# Substitutions in an antibody Fv against the GGA3 GAE domain

The target was the GAE domain of human ADP-ribosylation factor-binding protein GGA3: SSALPVTAYDKNGFRILFHFAKECPPGRPDVLVVVVSMLNTAPLPVKSIVLQAAVPKSMKVKLQPPSGTELSPFSPIQPPAAITQVMLLANPLKEKVRLRYKLTFALGEQLSTEVGEVDQFP

The starting Fv, with VH and VL each numbered sequentially, was: VH: QVQLVQSGAEVKKPGASVKVSCKASGYDFTDNFIEWVRQAPRQGLEWMGEIFPDYGEIRLNQKFKDRVTMTRDTSTSTVYMELSSLRSEDTAVYYCARQDGGFYIVYWGQGTLVTVSS VL: DIVMTQTPLSLSVTPGQPASISCRSSQSLLFSNGLTLLYWYLHKPGQPPQLLIYEASNRASGVPDRFSGSGSGTDFTLKISRVEAEDVGVYYCMQSRHYPLTFGGGTKVEIK

Modelled complex:
């Protein structure tokens, strides 16, 4: 894709990136396919991961089930654990995208809530 | 039109269990957490926990951790909350509720009265 | 758990007069981007709770403009500029910044 990945969240070794697919689904030129990747470089596991997304009323967003909801602790002798999750964003009016997300997870034993915004969409 | 329709009122004896259902319609059942909130007579609102129906992720208020089970059936768009080892202080109206796209509770079921008495 | 303290516990208000309800959280509800996860609900007998204010200061759809919310961090206020008979009920603040979600103890608003 010509669009660069966007960092949606990056704290305490837990990182979430949006990768933008070049091609739209067949028959849906209004739909952007986003591949969400989640990585853990922290020495603690990240568990119970839920990502939610919201977009303006003229648009629709759907996240498909992720490849997992846990990331093992970072180990220097193994590749970092990764989760992928597909996000479909319908934008029929081709308006500027402002996506708000809510991310909840446990780092070690502590449940955390994070809310952020991403506006760097192609 | 988002709707949450709960199962009917129940009368239970102390020590029994109750299972309340909440059937969702009017949206993609898998898109949002379903919350459970109760209110005992003359008391405030108390959050019991939540379930993300897509893959069954559950978060519970620690007060209820050992007594509450939450499940879902995606084929019927229904979530369930089961409270075990009932006591008289569990007499309350139990609500299921859904967040909207802004991640806060907007849509509420009609409530289910559970009465625990000997 | 985050304690949400509401004052007063009850209000008796002459119709058409203002009312003010305070809510204080034991920890900050603020994110670095300015977002505050503080909500106000009205609970009338025989009905489920109704959202009035989301994110401290935004009125929910269909809520009259006589309702307003303000505050940030730990101190929050709900104001009703002119109380009407339909506003009777118990008002709750709720936070969703920290698990578990917690409600304030409630403020009962009555006419007269």
């Amino acid at each position: 894709s010509s669009a660069l990945p966007v960092t949606a969240y990056d704290k305490n070794g837990f990182r979430i990136l949006f990768h933008f697919a070049k091609e739209c689904p067949p028959g849906r030129p209004d739909v952007l396919v986003v591949v969400v990747s989640m990585l853990n470089t922290a020495p603690l596991p990240v568990k119970s991961i839920v990502l939610q997304a919201a977009v303006p009323k003229s648009m629709k967003v759907k996240l498909q089930p992720p490849s997992g909801t846990e990331l093992s602790p970072f180990s220097p002798i193994q590749p970092p654990a990764a989760i992928t999750q597909v996000m479909l964003l319908a934008n029929p009016l081709k308006e500027k995208v402002r996506l708000r997300y809510k991310l909840t997870f446990a780092l070690g034993e502590q449940l955390s809530t994070e809310v952020g915004e991403v506006d760097q969409f192609p | 039109q988002v709707q949450l329709v709960q199962s009917g009122a129940e009368v239970k004896k102390p020590g029994a269990s109750v299972k309340v259902s909440c059937k969702a319609s009017g949206y993609d059942f898998t898109d949002n957490f379903i919350e459970w909130v109760r209110q005992a007579p003359r008391q405030g609102l108390e959050w019991m926990g939540e379930i993300f129906p897509d893959y069954g992720e559950i978060r519970l208020n620690q007060k209820f951790k050992d007594r509450v089970t939450m499940t879902r059936d995606t084929s019927t768009s229904t979530v369930y909350m089961e409270l075990s080892s009932l006591r008289s202080e569990d007499t309350a109206v139990y609500y299921c509720a859904r967040q909207d796209g802004g991640f806060y509770i907007v849509y509420w079921g009609q409530g289910t009265l559970v009465t625990v008495s000997s | 758990d985050i304690v949400m303290t509401q004052t007063p516990l009850s209000l008796s208000v002459t119709p058409g007069q203002p009312a003010s309800i305070s809510c204080r959280s034991s920890q900050s509800l603020l994110f670095s981007n300015g977002l505050t996860l503080l909500y106000w609900y009205l609970h009338k007998p025989g009905q489920p709770p109704q959202l009035l204010i989301y994110e401290a200061s935004n009125r929910a759809s269909g809520v009259p403009d006589r309702f307003s919310g303000s505050g940030s961090g730990t101190d929050f206020t709900l104001k009703i500029s002119r109380v009407e008979a339909e506003d009777v009920g118990v008002y709750y603040c709720m936070q969703s910044r920290h698990y578990p979600l917690t409600f304030g103890g409630g403020t009962k608003v009555e006419i007269k």

Every structure and every effect on binding described here was computed from models of the complex, and none was measured.

1. The first step combined VH F33Y and VH R59L. VH F33 had rested on target V50 and Q52, while VH R59 had hydrogen-bonded to target T104 and the S48 backbone and lain against L111. With these substitutions, the complex was predicted to be far less stable, and the starting design remained the running best. The Fv could no longer be placed reliably, so its new contacts could not be interpreted. Losing the arginine's hydrogen bonds was a plausible cause, but this step could not separate that from the added tyrosine hydroxyl.

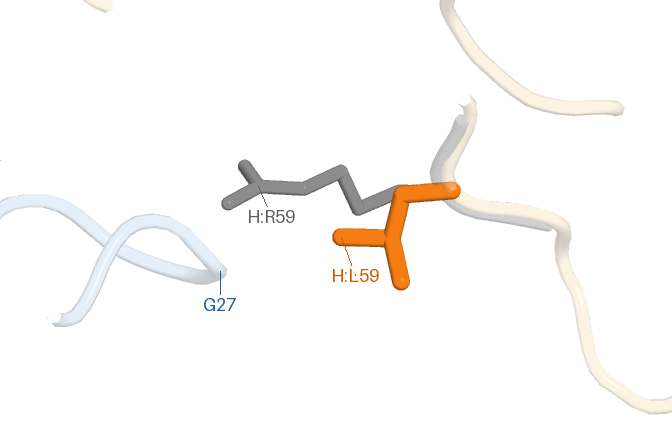
VH R59L is shown with the old binder overlaid on the new pose, the old side chain in gray, the new one in orange and target G27 in blue. Only one of the repeated predictions is pictured each time, with dashes for its possible hydrogen bonds; the description keeps to bonds found in a majority of the models.

2. VH G101I replaced a CDR-H3 glycine that had only grazed target A54. Under this substitution the modelled interface became weaker, and the glycine was kept. The isoleucine did pack against A54, and VL N33 gained a hydrogen bond to the target V115 backbone, but VL Y99 lost its contact with target T104. A stiff, β-branched residue may have suited this loop poorly, although the contacts alone did not explain the decline.

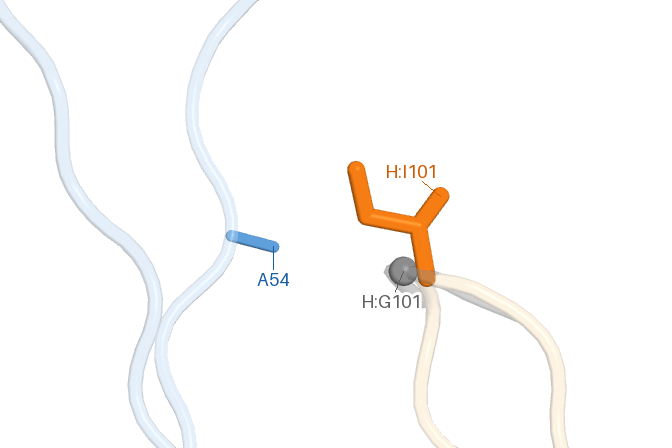
VH G101I is shown with target A54.

3. VL L35Y and VL S96E came together. VL L35 in CDR-L1 had lain against target R100 and V115, and VL S96 in CDR-L3 had just reached target T113. For this variant, predicted affinity rose, and it became the running best. The glutamate formed a salt bridge with target K102 and a backbone hydrogen bond to T113, while the tyrosine stayed on V115. Elsewhere, hydrogen bonds appeared from VH Y104 to target R100, from VL S32 to target K11 and from VL N33 to the V115 backbone. Giving K102 an acidic partner made chemical sense, but neither substitution was tested alone, so the credit belonged to the pair.

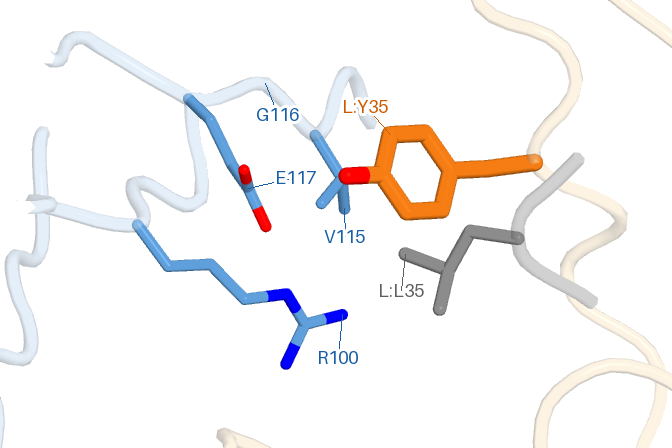
VL L35Y is shown with target R100, V115, G116 and E117.

4. Next were VL N33S and VL H98R. The asparagine had hydrogen-bonded to the target V115 backbone, and the histidine had touched target Q110 and hydrogen-bonded to S112. The pair was predicted to be roughly affinity-neutral and was not carried forward. The shorter serine scarcely reached V115, and VL R97 lost a hydrogen bond to the target T113 backbone. The new arginine preserved the histidine's contacts and added packing against S112, which may have offset those losses.

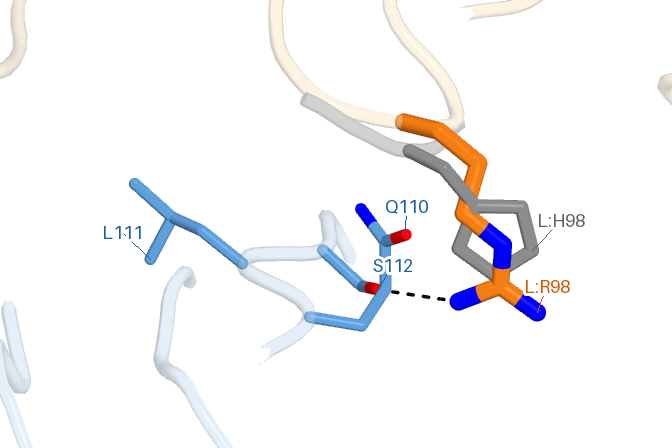
VL H98R is shown with target Q110, L111 and S112.

5. VH F52L and VH Y104W changed two aromatic residues. VH F52 had covered target V50 and Q52, and VH Y104 had both packed against and hydrogen-bonded to target R100. The resulting binder was expected to grip about as firmly as the running best, which stayed in place. The leucine retained only V50, and the tryptophan made little contact with R100. VH Y55 came off V50 and VL S32 lost its bond to target K11, while VH F103 gained a backbone hydrogen bond to target K102. Neither original ring seemed indispensable, though the new bond may have hidden a cost.

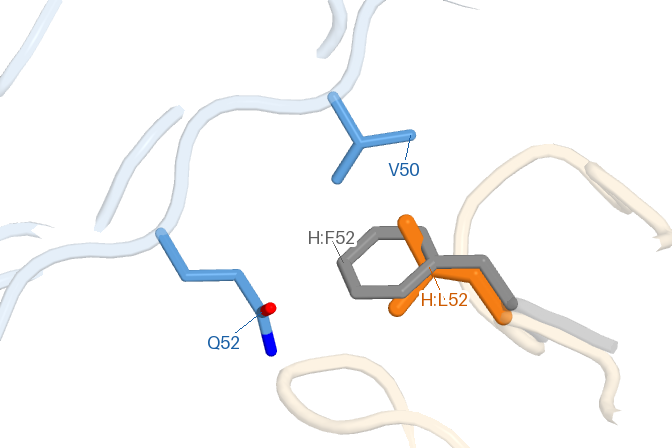
VH F52L is shown with target V50 and Q52.

6. VL S32Q and VL E55Q replaced a serine that had hydrogen-bonded to target K11 and a CDR-L2 glutamate that had formed a salt bridge with target R100. Once the binder acquired both, the computed complex was less stable, and the pair was dropped. Each glutamine merely brushed the former partner. VL R97 also lost a hydrogen bond to the target T113 backbone, although VL Y99 picked up target S112. Removing the charge opposite R100 was a likely cost, but the longer side chain near K11 could also have contributed.

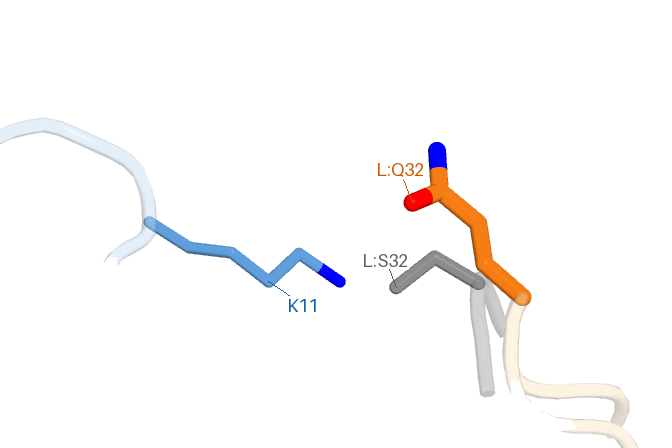
VL S32Q is shown with target K11.

7. VH G102Y put a ring on a CDR-H3 glycine whose backbone had hydrogen-bonded to target R100. Under this substitution the predicted interface became slightly stronger, giving a new running best. The tyrosine settled against target A54, but the backbone bond disappeared, VH F103 drew away from target R100 and Y101, and VL S32 lost its bond to target K11. Covering the small, nonpolar A54 probably paid only a little more than these losses cost.

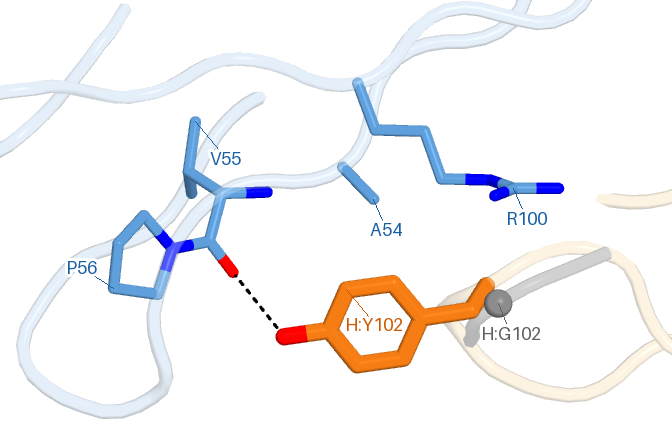
VH G102Y is shown with target A54, V55, P56 and R100.

8. VL F31A removed a CDR-L1 ring that had lain across target T113 and E114. For this variant, predicted affinity rose relative to the running best, and the alanine was carried forward. It hardly touched either residue, but neighbouring VL S32 now made a backbone hydrogen bond to E114 and packed against target K11. VH Y102 gained contact with target R100, while VL Y35 gave up a hydrogen bond to target E117. The bulky ring may have kept the loop from settling against this strand.

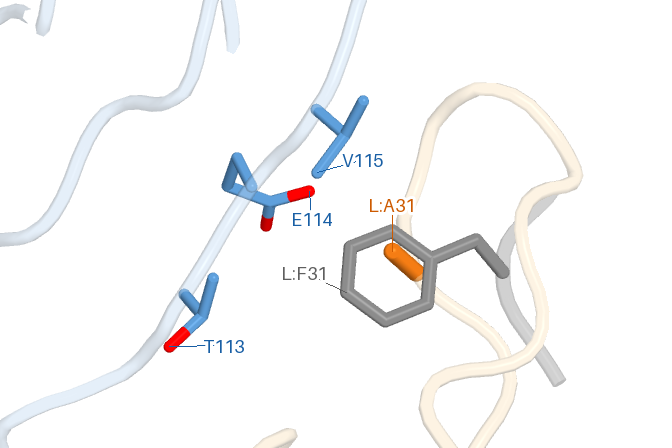
VL F31A is shown with target T113, E114 and V115.

9. VL A31L was paired with VL H98Y. The alanine had only skimmed target T113 and E114, and the histidine had contacted target Q110 and hydrogen-bonded to S112. The prediction was close to affinity-neutral, so neither was kept. The leucine packed against target E114 and V115, and the tyrosine lay on Q110 and S112 without the hydrogen bond. Bonds from VL S32 to target K11 and from VL Y35 to target E117 returned, while some packing on target V50, R100 and K11 was lost. It looked like an even trade.

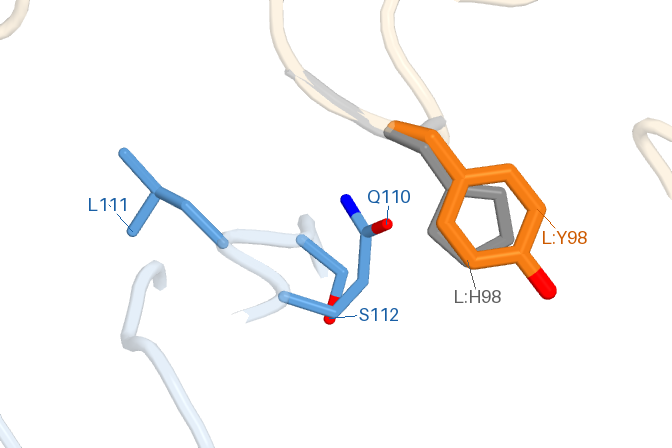
VL H98Y is shown with target Q110, L111 and S112.

10. VH R59K exchanged the CDR-H2 arginine that had bonded to target T104 and the S48 backbone and leaned on L111. It yielded a binder predicted to hold the target about as firmly, and the arginine stayed. The lysine reproduced those contacts and also packed against T104. Elsewhere, VH E57 gained a hydrogen bond to target T69, while VH Y55, VH Y102 and VL Y99 shed some contact. Another long, positively charged hydrogen-bond donor could apparently do the same job.

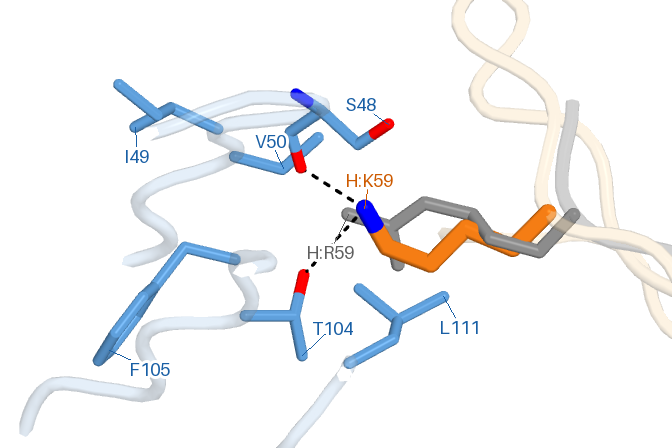
VH R59K is shown with target S48, I49, V50, T104, F105 and L111.

11. VH F52Y and VH G101Q altered the ring over target V50 and Q52 and the glycine at the edge of target A54. With both present, the modelled complex was about as stable as before, and the running best was unchanged. The tyrosine packed as the phenylalanine had, and the glutamine only grazed target A54 and K57. VH D31 added packing against target K62, and VH Y102 left target R100. Set beside step 2, this suggested that VH position 101 could accept a flexible side chain, and that isoleucine's shape or hydrophobicity had been the difficulty.

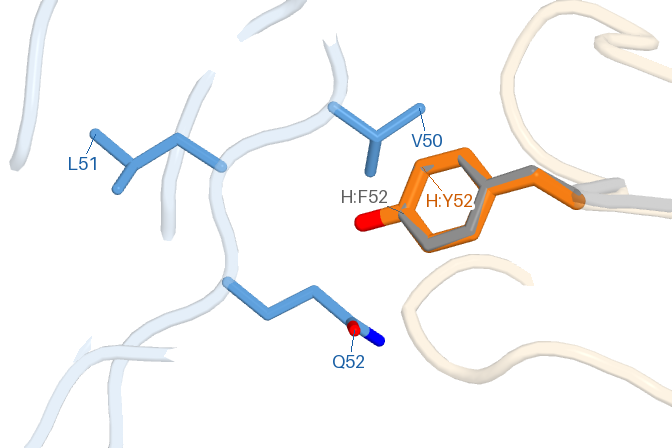
VH F52Y is shown with target V50, L51 and Q52.

12. VH R59L was then made alone, replacing the arginine that spanned target S48, T104 and L111. Under this substitution the computed interface became far weaker, and it was discarded. The leucine still touched L111, but its side chain could not hydrogen-bond. VH D28 lost its salt bridge with target K62, and VH F52 came off target V50 and Q52. VH Y55 found the backbone of target L63 and Q64, suggesting that VH had shifted. Given the lysine result, the polar tip at VH position 59 probably held this side of the interface in register. Its loss could have sufficed to explain step 1, leaving VH F33Y unresolved.

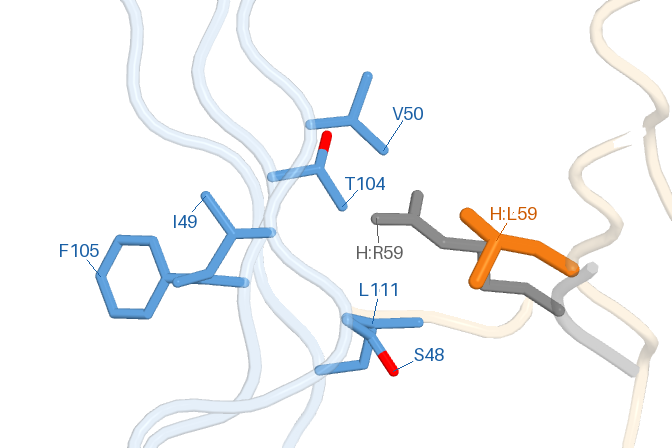
VH R59L is shown with target S48, I49, V50, T104, F105 and L111.

13. VH Q99Y replaced a CDR-H3 glutamine that had hydrogen-bonded to target Q52. For this variant, predicted affinity stayed about level, and the glutamine was retained. The tyrosine made only glancing contact with target K102. VH F103 left target Q52 and A53, and VH E57 lost its bond to target S48, but VH Y102 gained target V55 and P56 and VH D28 packed against target K62. The loops seemed to compensate by redistributing their contacts.

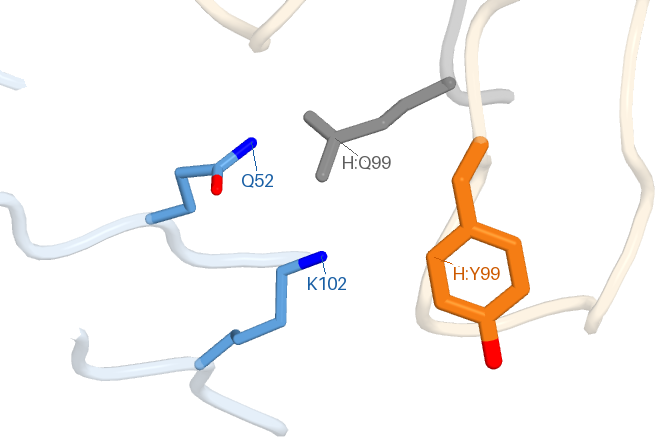
VH Q99Y is shown with target Q52 and K102.

14. VL H98Y was tested by itself, removing the histidine that had touched target Q110 and bonded to S112. It was modelled as essentially affinity-neutral and was not adopted. The tyrosine packed against both residues without the hydrogen bond, so that bond appeared replaceable. This also suggested that VL A31L had been roughly neutral in step 9.

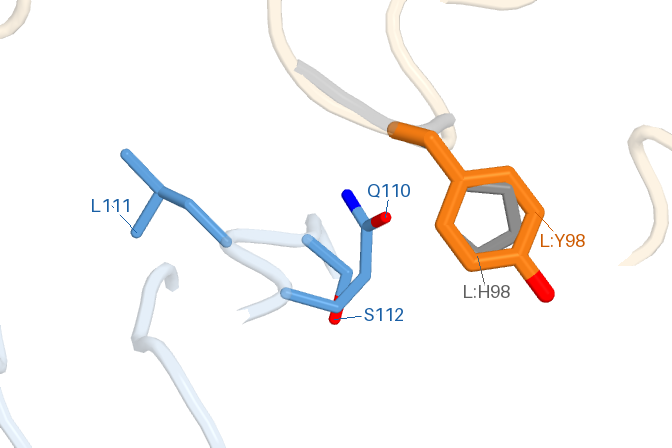
VL H98Y is shown with target Q110, L111 and S112.

The best design overall came from step 8 and carried VH G102Y, VL F31A, VL L35Y and VL S96E. It was predicted to bind far better than the start, with a confidently modelled interface, and its sequence was: VH: QVQLVQSGAEVKKPGASVKVSCKASGYDFTDNFIEWVRQAPRQGLEWMGEIFPDYGEIRLNQKFKDRVTMTRDTSTSTVYMELSSLRSEDTAVYYCARQDGYFYIVYWGQGTLVTVSS VL: DIVMTQTPLSLSVTPGQPASISCRSSQSLLASNGYTLLYWYLHKPGQPPQLLIYEASNRASGVPDRFSGSGSGTDFTLKISRVEAEDVGVYYCMQERHYPLTFGGGTKVEIK

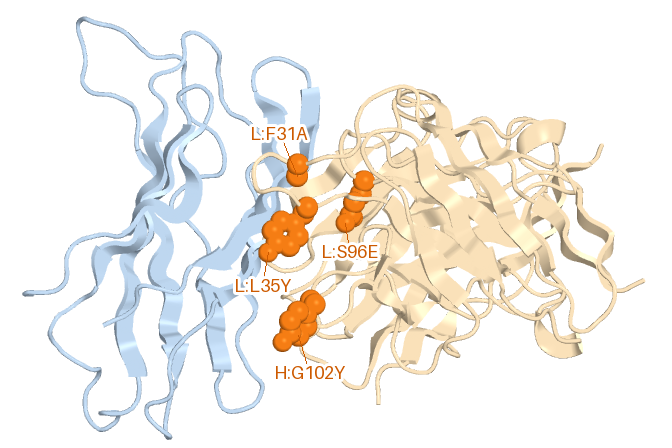
The whole final complex is shown with the target in pale blue, the binder in pale orange and the side chains that differ from the start as orange spheres.

The predictions favored a binder that met this target's strands with hydrogen bonds and complementary charges. The clearest requirement was a long, basic donor, arginine or lysine, at VH position 59, reaching target S48 and T104. Acidic residues faced the target's basic ones: VH D28 and VH D31 at K62, VL E55 at R100 and VL E96 at K102. Of these, the aspartates were never varied and the glutamate positions changed only in pairs.

Aromatic residues supplied much of the packing, with VH F33, VH F52 and VH Y55 around target V50, VH F103 over target Q52 to A54, VH Y102 and VH Y104 at target R100, and VL Y35 on target V115. At VL position 31, alanine was favored over phenylalanine, and leucine seemed acceptable. VH positions 52, 99 and 104 and VL positions 33 and 98 tolerated the alternatives tried, without gain. The predictions argued against leucine at VH position 59, isoleucine at VH position 101, and glutamines placed together at VL positions 32 and 55.